Q: What surface of the target does the binder cover?

A: The target is a bacterial cyclophilin TM1367-like domain-containing protein. The binder, an antibody Fv, covers a patch of strands bearing aromatic and charged side chains, along with nearby loops and a short helical segment. All structures and outcomes here come from computation, with none measured in an experiment.

Q: Here is the target sequence: MRKIVIRAGGVSIRAKLLDTPTAERIWAALPIEAAARTWGEEVYFDAPVSSAAEPDARVVVKPGDIAFWPDGDAIAIGFGPTPLSRTRGEIRLAGPSNVWAKALDDVRQLKCVHPGVAISIQEDG

And here is the starting antibody: VH: QVQLVQSGAEVKKPGASVKVSCKAFGYTFDEHRVHWVRQAPGQGLEWVGWIFLMFDKTKYAQKFQGRVTMTRDTSISTAYMELSRLRSDDTAVYYCARLNIEGVYKYLDVWGQGTMVTVSS VL: DIQMTQSPSSVSASVGDRVTIACRASQDIGKYLNWYQQRPGKAPQLLIYAASTLQSGVPSRFSGSGSGTDFTLTINSLQPEDFATYYCQQMYSSYSTFGGGTKLEIK

Co-folded model of the target and the binder:
Amino acid sequence: MRKIVIRAGGVSIRAKLLDTPTAERIWAALPIEAAARTWGEEVYFDAPVSSAAEPDARVVVKPGDIAFWPDGDAIAIGFGPTPLSRTRGEIRLAGPSNVWAKALDDVRQLKCVHPGVAISIQEDG
Amino acid sequence: QVQLVQSGAEVKKPGASVKVSCKAFGYTFDEHRVHWVRQAPGQGLEWVGWIFLMFDKTKYAQKFQGRVTMTRDTSISTAYMELSRLRSDDTAVYYCARLNIEGVYKYLDVWGQGTMVTVSS
Amino acid sequence: DIQMTQSPSSVSASVGDRVTIACRASQDIGKYLNWYQQRPGKAPQLLIYAASTLQSGVPSRFSGSGSGTDFTLTINSLQPEDFATYYCQQMYSSYSTFGGGTKLEIK
């Protein structure tokens, strides 16, 4: 099973890739470098890939879901409420998004990430 | 009633800029993207780009990169498209349209009335 | 960019006729294809999204079909108000594109 490490400043999140078209495209584009942006309790950043929304794309995700938002060409990692969330327990993304990886570490560590922080995604040995 | 109302017709000289406004009524403006589509006289529809109003994210068609800027003012539920360094082939009706999403499918369900921009020397 | 090719560019037909308009994508776009109607001097209006789903309020004489690269809009009993130009649009990519349009003229 393919694994990656997402680094955001001093935070490292290991993740396991799912077997999806989005995961294949992101894997083929590694390593990825980006700058963090925030949106409520979500870190997102541009990714150098494009993909259509997959049939099982969803707007509401669970902690540990690592998503790709096709319309914005961005990776999104929600760890709590966003400006679109309807309840305090809901992680609601900007639009239908493809979950392409599952975090192996607690994504709430991303709470300390500020806009502009360097992001890297690399294969995990 | 969901409605998009655009600013009035503009006449511009080559080299100038134009800024078209699109005011939204009857829905939660910030939660939708606005697309811009133009149509030269006697021609088909040409997609210009979109802006997502809740954060600073845009996409522009390749031919407009560097000449178009899409912005918004959420306090008055208004989107803007500015096109710079105008030339005669920018003469067109410019439409704004609301993006709606059903499941994974996207479509432009509400359109403004259009704004005629004429570029002539 | 994904090119969308419509055919024919124009068609003349009589009230009551069945009219078929084709749209072809330069790559597989699944069902991410919309159809719009534009009457002279008016803004476009959505007819069909997701290749075959009629927008609310659209008469059942309109239907859409296709998936992948080849798509069809059909009007089964042409009415006088259907005299318009029809456009397909792909929404597969975040960079959308329209077909060139098909002008439907009543003979």

How do we tell their residues apart?

A: H: marks the heavy chain and L: the light chain, while target residues have no prefix. Numbering is sequential along each chain and follows no antibody scheme. Each candidate is built on and compared with the baseline, the best design so far.

Q: What happens with H:Ile101Val and L:Tyr95Lys?

A: The candidate ranks lower. In CDR-H3, valine still rests against Pro96, as isoleucine does. In CDR-L3, tyrosine grazes Asp73, while lysine finds no lasting partner despite its complementary charge. Either replacement could be responsible.

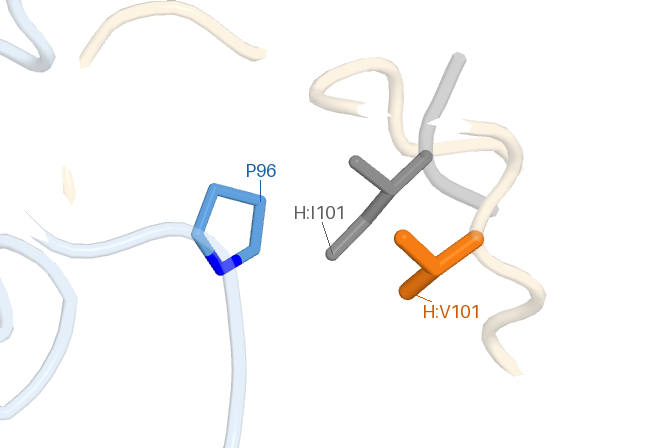
H:Ile101Val beside Pro96, with the old side chain in gray, the new one in orange and the target in blue. Only one of the repeated predictions is pictured each time, with dashes for its possible hydrogen bonds; the discussion ignores those that don't recur across predictions.

Q: What about H:Glu31Asp?

A: The predicted effect is negative. This CDR-H1 residue lies against Leu84 before and after, and keeps its charge. Aspartate's shorter reach may matter, but the contacts do not explain the drop.

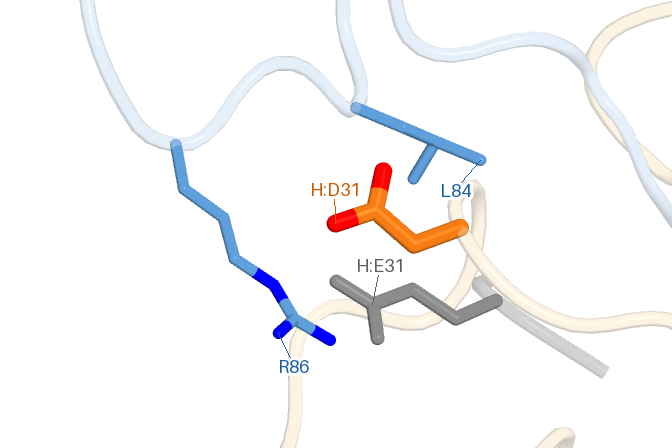
H:Glu31Asp with target residues Leu84 and Arg86.

Q: How do H:Trp50His and H:Lys59His fare?

A: They come out far behind in the prediction. In the baseline's CDR-H2, H:Trp50 leans on Trp69 and Asp71, while H:Lys59 touches Gly72 and forms a salt bridge with Asp73. The candidate cannot be placed reliably on the target. Histidine is smaller than tryptophan and mostly uncharged, so both packing and charge pairing may suffer.

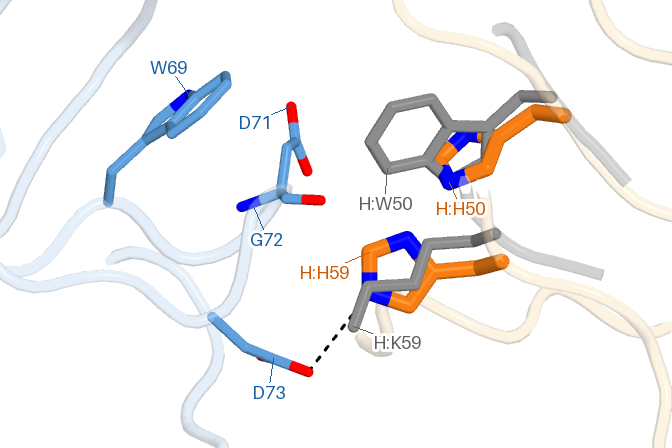
H:Trp50His and H:Lys59His with Trp69, Asp71, Gly72 and Asp73.

Q: And H:Phe52Leu?

A: It is strongly disfavored by the calculation. The CDR-H2 phenylalanine sits against Trp69 and Ala94, and with leucine the binding arrangement becomes uncertain. Since both are hydrophobic, the size or flat face of the ring probably matters.

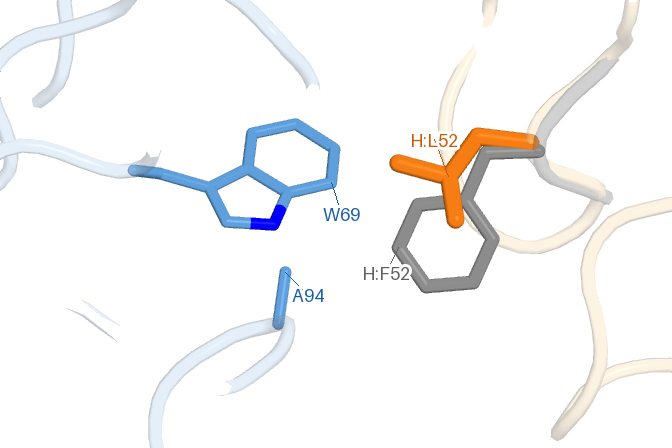
H:Phe52Leu, overlaid on the baseline's pose, with Trp69 and Ala94.

Q: What comes of H:Lys57His with H:Lys59Gln?

A: This candidate ranks far lower. H:Lys57, although near the like-charged Arg37, pairs with Asp46, touches Trp69 and Gly72, and hydrogen-bonds to the Gly72 backbone. H:Lys59 pairs with Asp73. Replacing both leaves no dependable model of the complex, plausibly because the aspartates lose their positive partners.

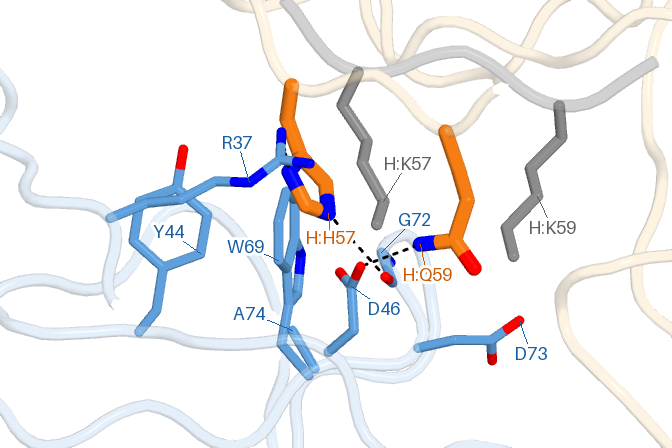
H:Lys57His and H:Lys59Gln amid target residues including Arg37, Asp46, Trp69, Gly72 and Asp73.

Q: How about H:Asp56Trp and H:Val104Tyr?

A: The predicted effect is strongly negative. In the baseline, H:Asp56 in CDR-H2 makes a backbone hydrogen bond to Arg37, and H:Val104 in CDR-H3 meets Ala53. The large rings may be hard to accommodate, but the candidate's placement is too uncertain to show that or to single out either one.

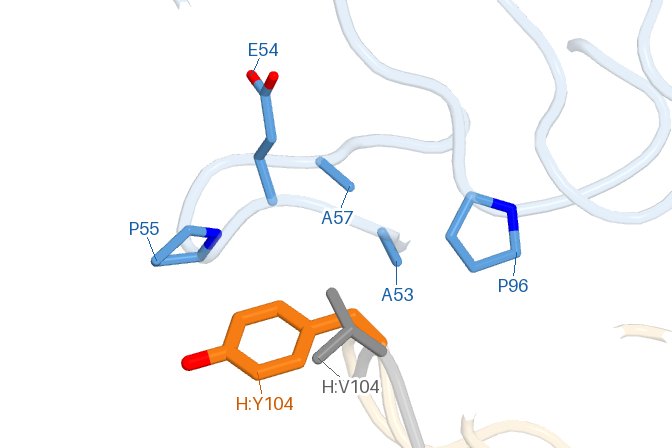
H:Val104Tyr with Ala53, Glu54, Pro55, Ala57 and Pro96.

Q: What do H:Phe55Gln and H:Ile101Val do together?

A: They rank lower. H:Phe55 in CDR-H2 nestles among Trp39, Tyr44, Trp69 and Ala94. Glutamine keeps Trp39 and Tyr44 and gains a backbone hydrogen bond to Arg37, while H:Val101 retains Pro96. Elsewhere, H:Phe52 picks up Trp39 and H:Val104 picks up Ala57. A polar amide may suit this aromatic patch poorly, though the valine could also contribute.

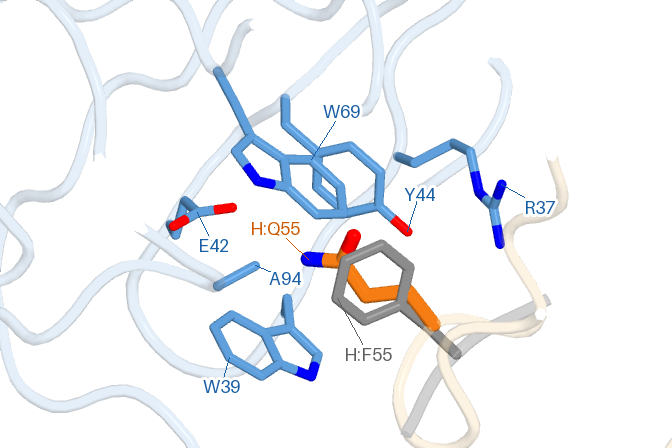
H:Phe55Gln with Arg37, Trp39, Glu42, Tyr44, Trp69 and Ala94.

Q: And H:Ile101Gly?

A: It falls far behind in the prediction. Glycine removes the side chain that meets Pro96, and no trustworthy pose emerges. Lost nonpolar contact and a more flexible CDR-H3 are both plausible reasons.

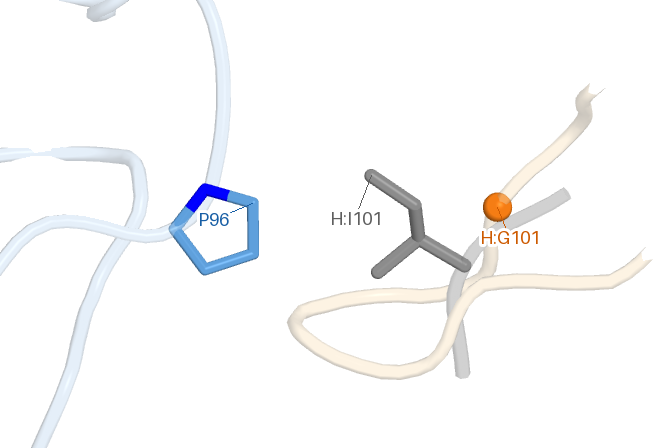
H:Ile101Gly beside Pro96.

Q: What happens with H:Phe55Leu and L:Gly30Leu?

A: The candidate ranks higher and becomes the baseline. H:Leu55 gives up Ala94 but keeps Trp39, Tyr44 and Trp69, and H:Phe52 gains Trp39. In CDR-L1, L:Leu30 reaches Pro55, where glycine has no stable contact. The pair seems to preserve one hydrophobic patch while adding another, although their separate contributions are unknown.

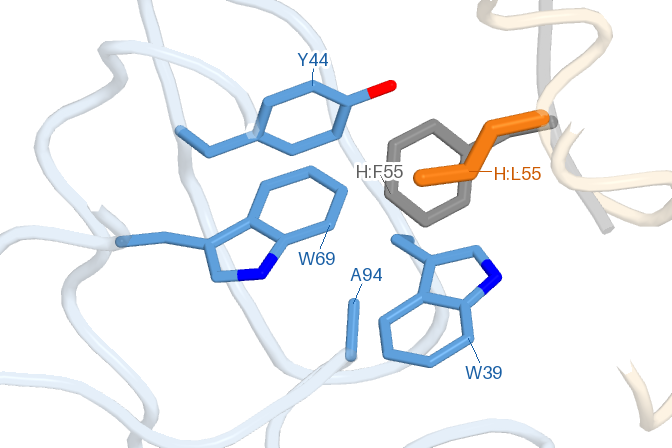
H:Phe55Leu with Trp39, Tyr44, Trp69 and Ala94.

Q: How does L:Ser94Ala fare?

A: It is favored by the calculation and carried forward. Both side chains sit against Asp71 from CDR-L3. Meanwhile, H:Phe52 loses Trp39, H:Lys57 loses Trp69, and H:Lys59 loses a hydrogen bond to the Asp71 backbone. The serine hydroxyl appears unnecessary, but these contacts leave the gain unexplained.

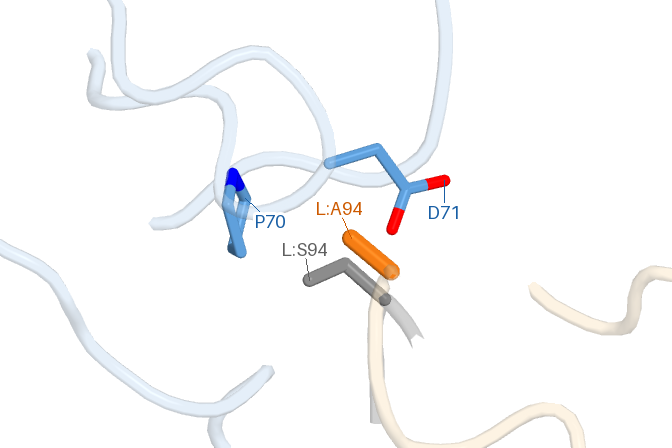
L:Ser94Ala with Pro70 and Asp71.

Q: What about H:Arg33Met with H:Lys106Ile?

A: That pair ranks much lower. H:Arg33 in CDR-H1 lies against Asp71, and both it and H:Lys106 in CDR-H3 form salt bridges to that residue. With the replacements, the antibody has no convincing placement. A likely reason is that the carboxylate would be covered by nonpolar groups with its charge uncompensated.

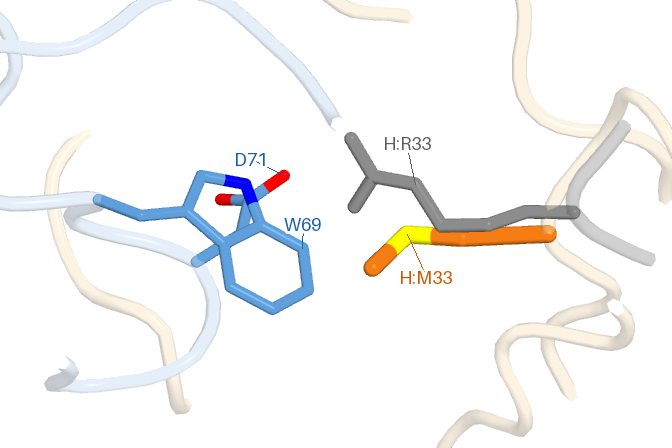
H:Arg33Met with Trp69 and Asp71.

Q: And H:Lys59Glu with L:Tyr32Leu?

A: The calculation strongly disfavors them. H:Glu59 loses lysine's Gly72 contact and Asp73 salt bridge and only brushes Asp71. The bridge from H:Lys57 to Asp46 disappears too. In CDR-L1, leucine loses tyrosine's faint contact with Glu54. Reversing a charge beside an acidic surface is the likelier cause, though it is not isolated.

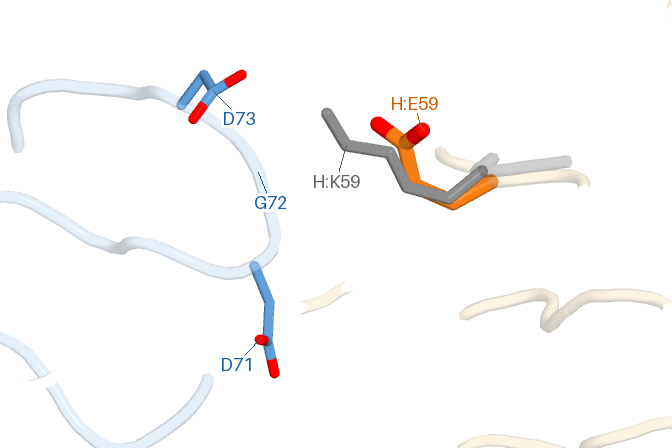
H:Lys59Glu with Asp71, Gly72 and Asp73.

Q: What comes of H:Met54Tyr and H:Lys57Asn?

A: The predicted effect is large and negative. In CDR-H2, tyrosine keeps methionine's contacts with Trp39, Pro83 and Leu84. Asparagine touches Trp69 but lacks lysine's Asp46 salt bridge and its hydrogen bond to the Gly72 backbone. New contacts from H:Phe52 to Trp39 and H:Val104 to Ala57 do not compensate. The lost polar interactions seem the best explanation, but tyrosine's bulk may also count.

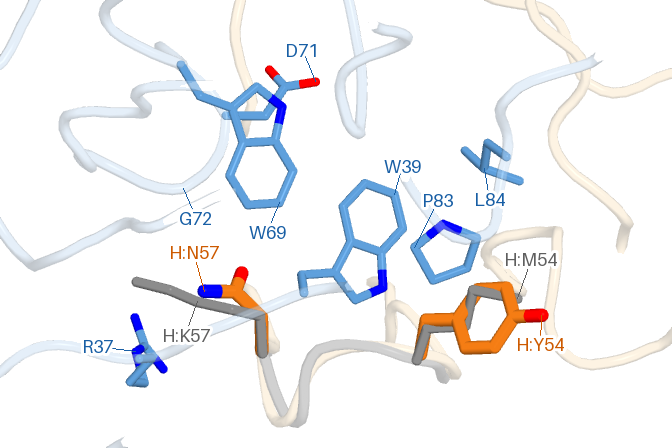
H:Met54Tyr and H:Lys57Asn amid target residues including Trp39, Trp69, Gly72, Pro83 and Leu84.

Q: How about H:Lys106Tyr and H:Tyr107Met?

A: They come out ahead in the prediction, and both join the baseline. H:Tyr106 trades the Asp71 salt bridge for hydrogen bonds to Trp69 and Asp71, and lies against Asp71, Gly95 and Pro96. Its CDR-H3 neighbor H:107 has no persistent target contact before or after. Tyrosine at H:106 probably helps by adding surface while still offering Asp71 a polar partner, though an indirect effect of the methionine remains possible.

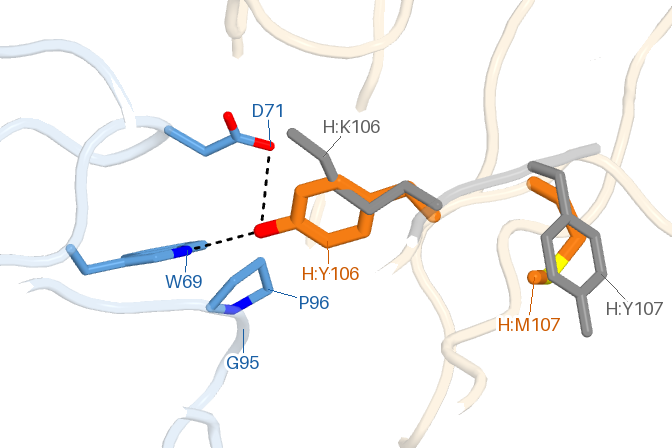
H:Lys106Tyr and H:Tyr107Met with Trp69, Asp71, Gly95 and Pro96.

Q: What do H:Arg33Phe and L:Ala94Asn do?

A: They rank far lower. Both baseline residues touch Asp71, with arginine supplying a salt bridge, and the candidate yields no reliable complex. Losing that charge may be costly, and asparagine may crowd the space that alanine occupies.

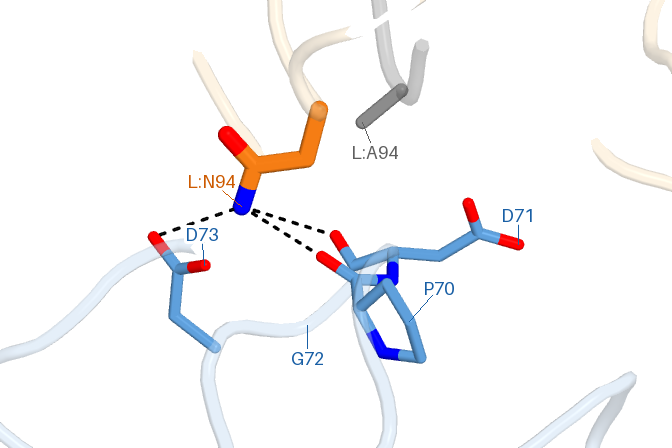
L:Ala94Asn with Pro70, Asp71, Gly72 and Asp73.

Q: Which design is best overall?

A: The one carrying H:Phe55Leu, H:Lys106Tyr, H:Tyr107Met, L:Gly30Leu and L:Ser94Ala. It ranks far higher than the start, and its interface is predicted with confidence.

Its sequence is: VH: QVQLVQSGAEVKKPGASVKVSCKAFGYTFDEHRVHWVRQAPGQGLEWVGWIFLMLDKTKYAQKFQGRVTMTRDTSISTAYMELSRLRSDDTAVYYCARLNIEGVYYMLDVWGQGTMVTVSS VL: DIQMTQSPSSVSASVGDRVTIACRASQDILKYLNWYQQRPGKAPQLLIYAASTLQSGVPSRFSGSGSGTDFTLTINSLQPEDFATYYCQQMYSAYSTFGGGTKLEIK

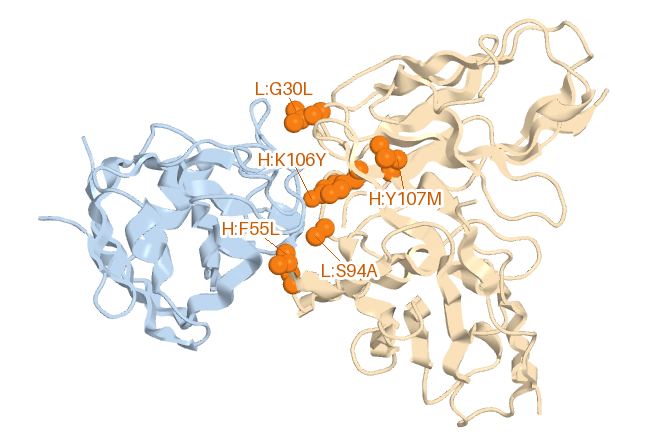
The whole final complex, with the target in pale blue, the binder in pale orange and side chains that differ from the start as orange spheres.

Q: So what does this target want from a binder?

A: The predictions favor positive partners for its aspartates: H:Arg33 for Asp71, H:Lys57 for Asp46 and H:Lys59 for Asp73. Around Asp71 they also favor the large ring of H:Trp50, a small alanine at L:94, and a tyrosine at H:106 that both packs and hydrogen-bonds.

On the aromatic patch, they favor hydrophobic cover: the H:Phe52 ring on Trp69, H:Met54 on Trp39, and H:Leu55 among Trp39, Tyr44 and Trp69. At the loops, the preferred design has H:Glu31 on Leu84, L:Leu30 on Pro55, and L:Tyr32 and L:Tyr92 on Ala53.

Single replacements argue against shortening H:Glu31, swapping the H:Phe52 ring for leucine, or cutting H:Ile101 back to glycine. Paired replacements, where blame is less certain, argue against a polar side chain at H:55, bulky rings at H:56 and H:104 together, and, most consistently, removing or reversing the positive charges at H:33, H:57 and H:59.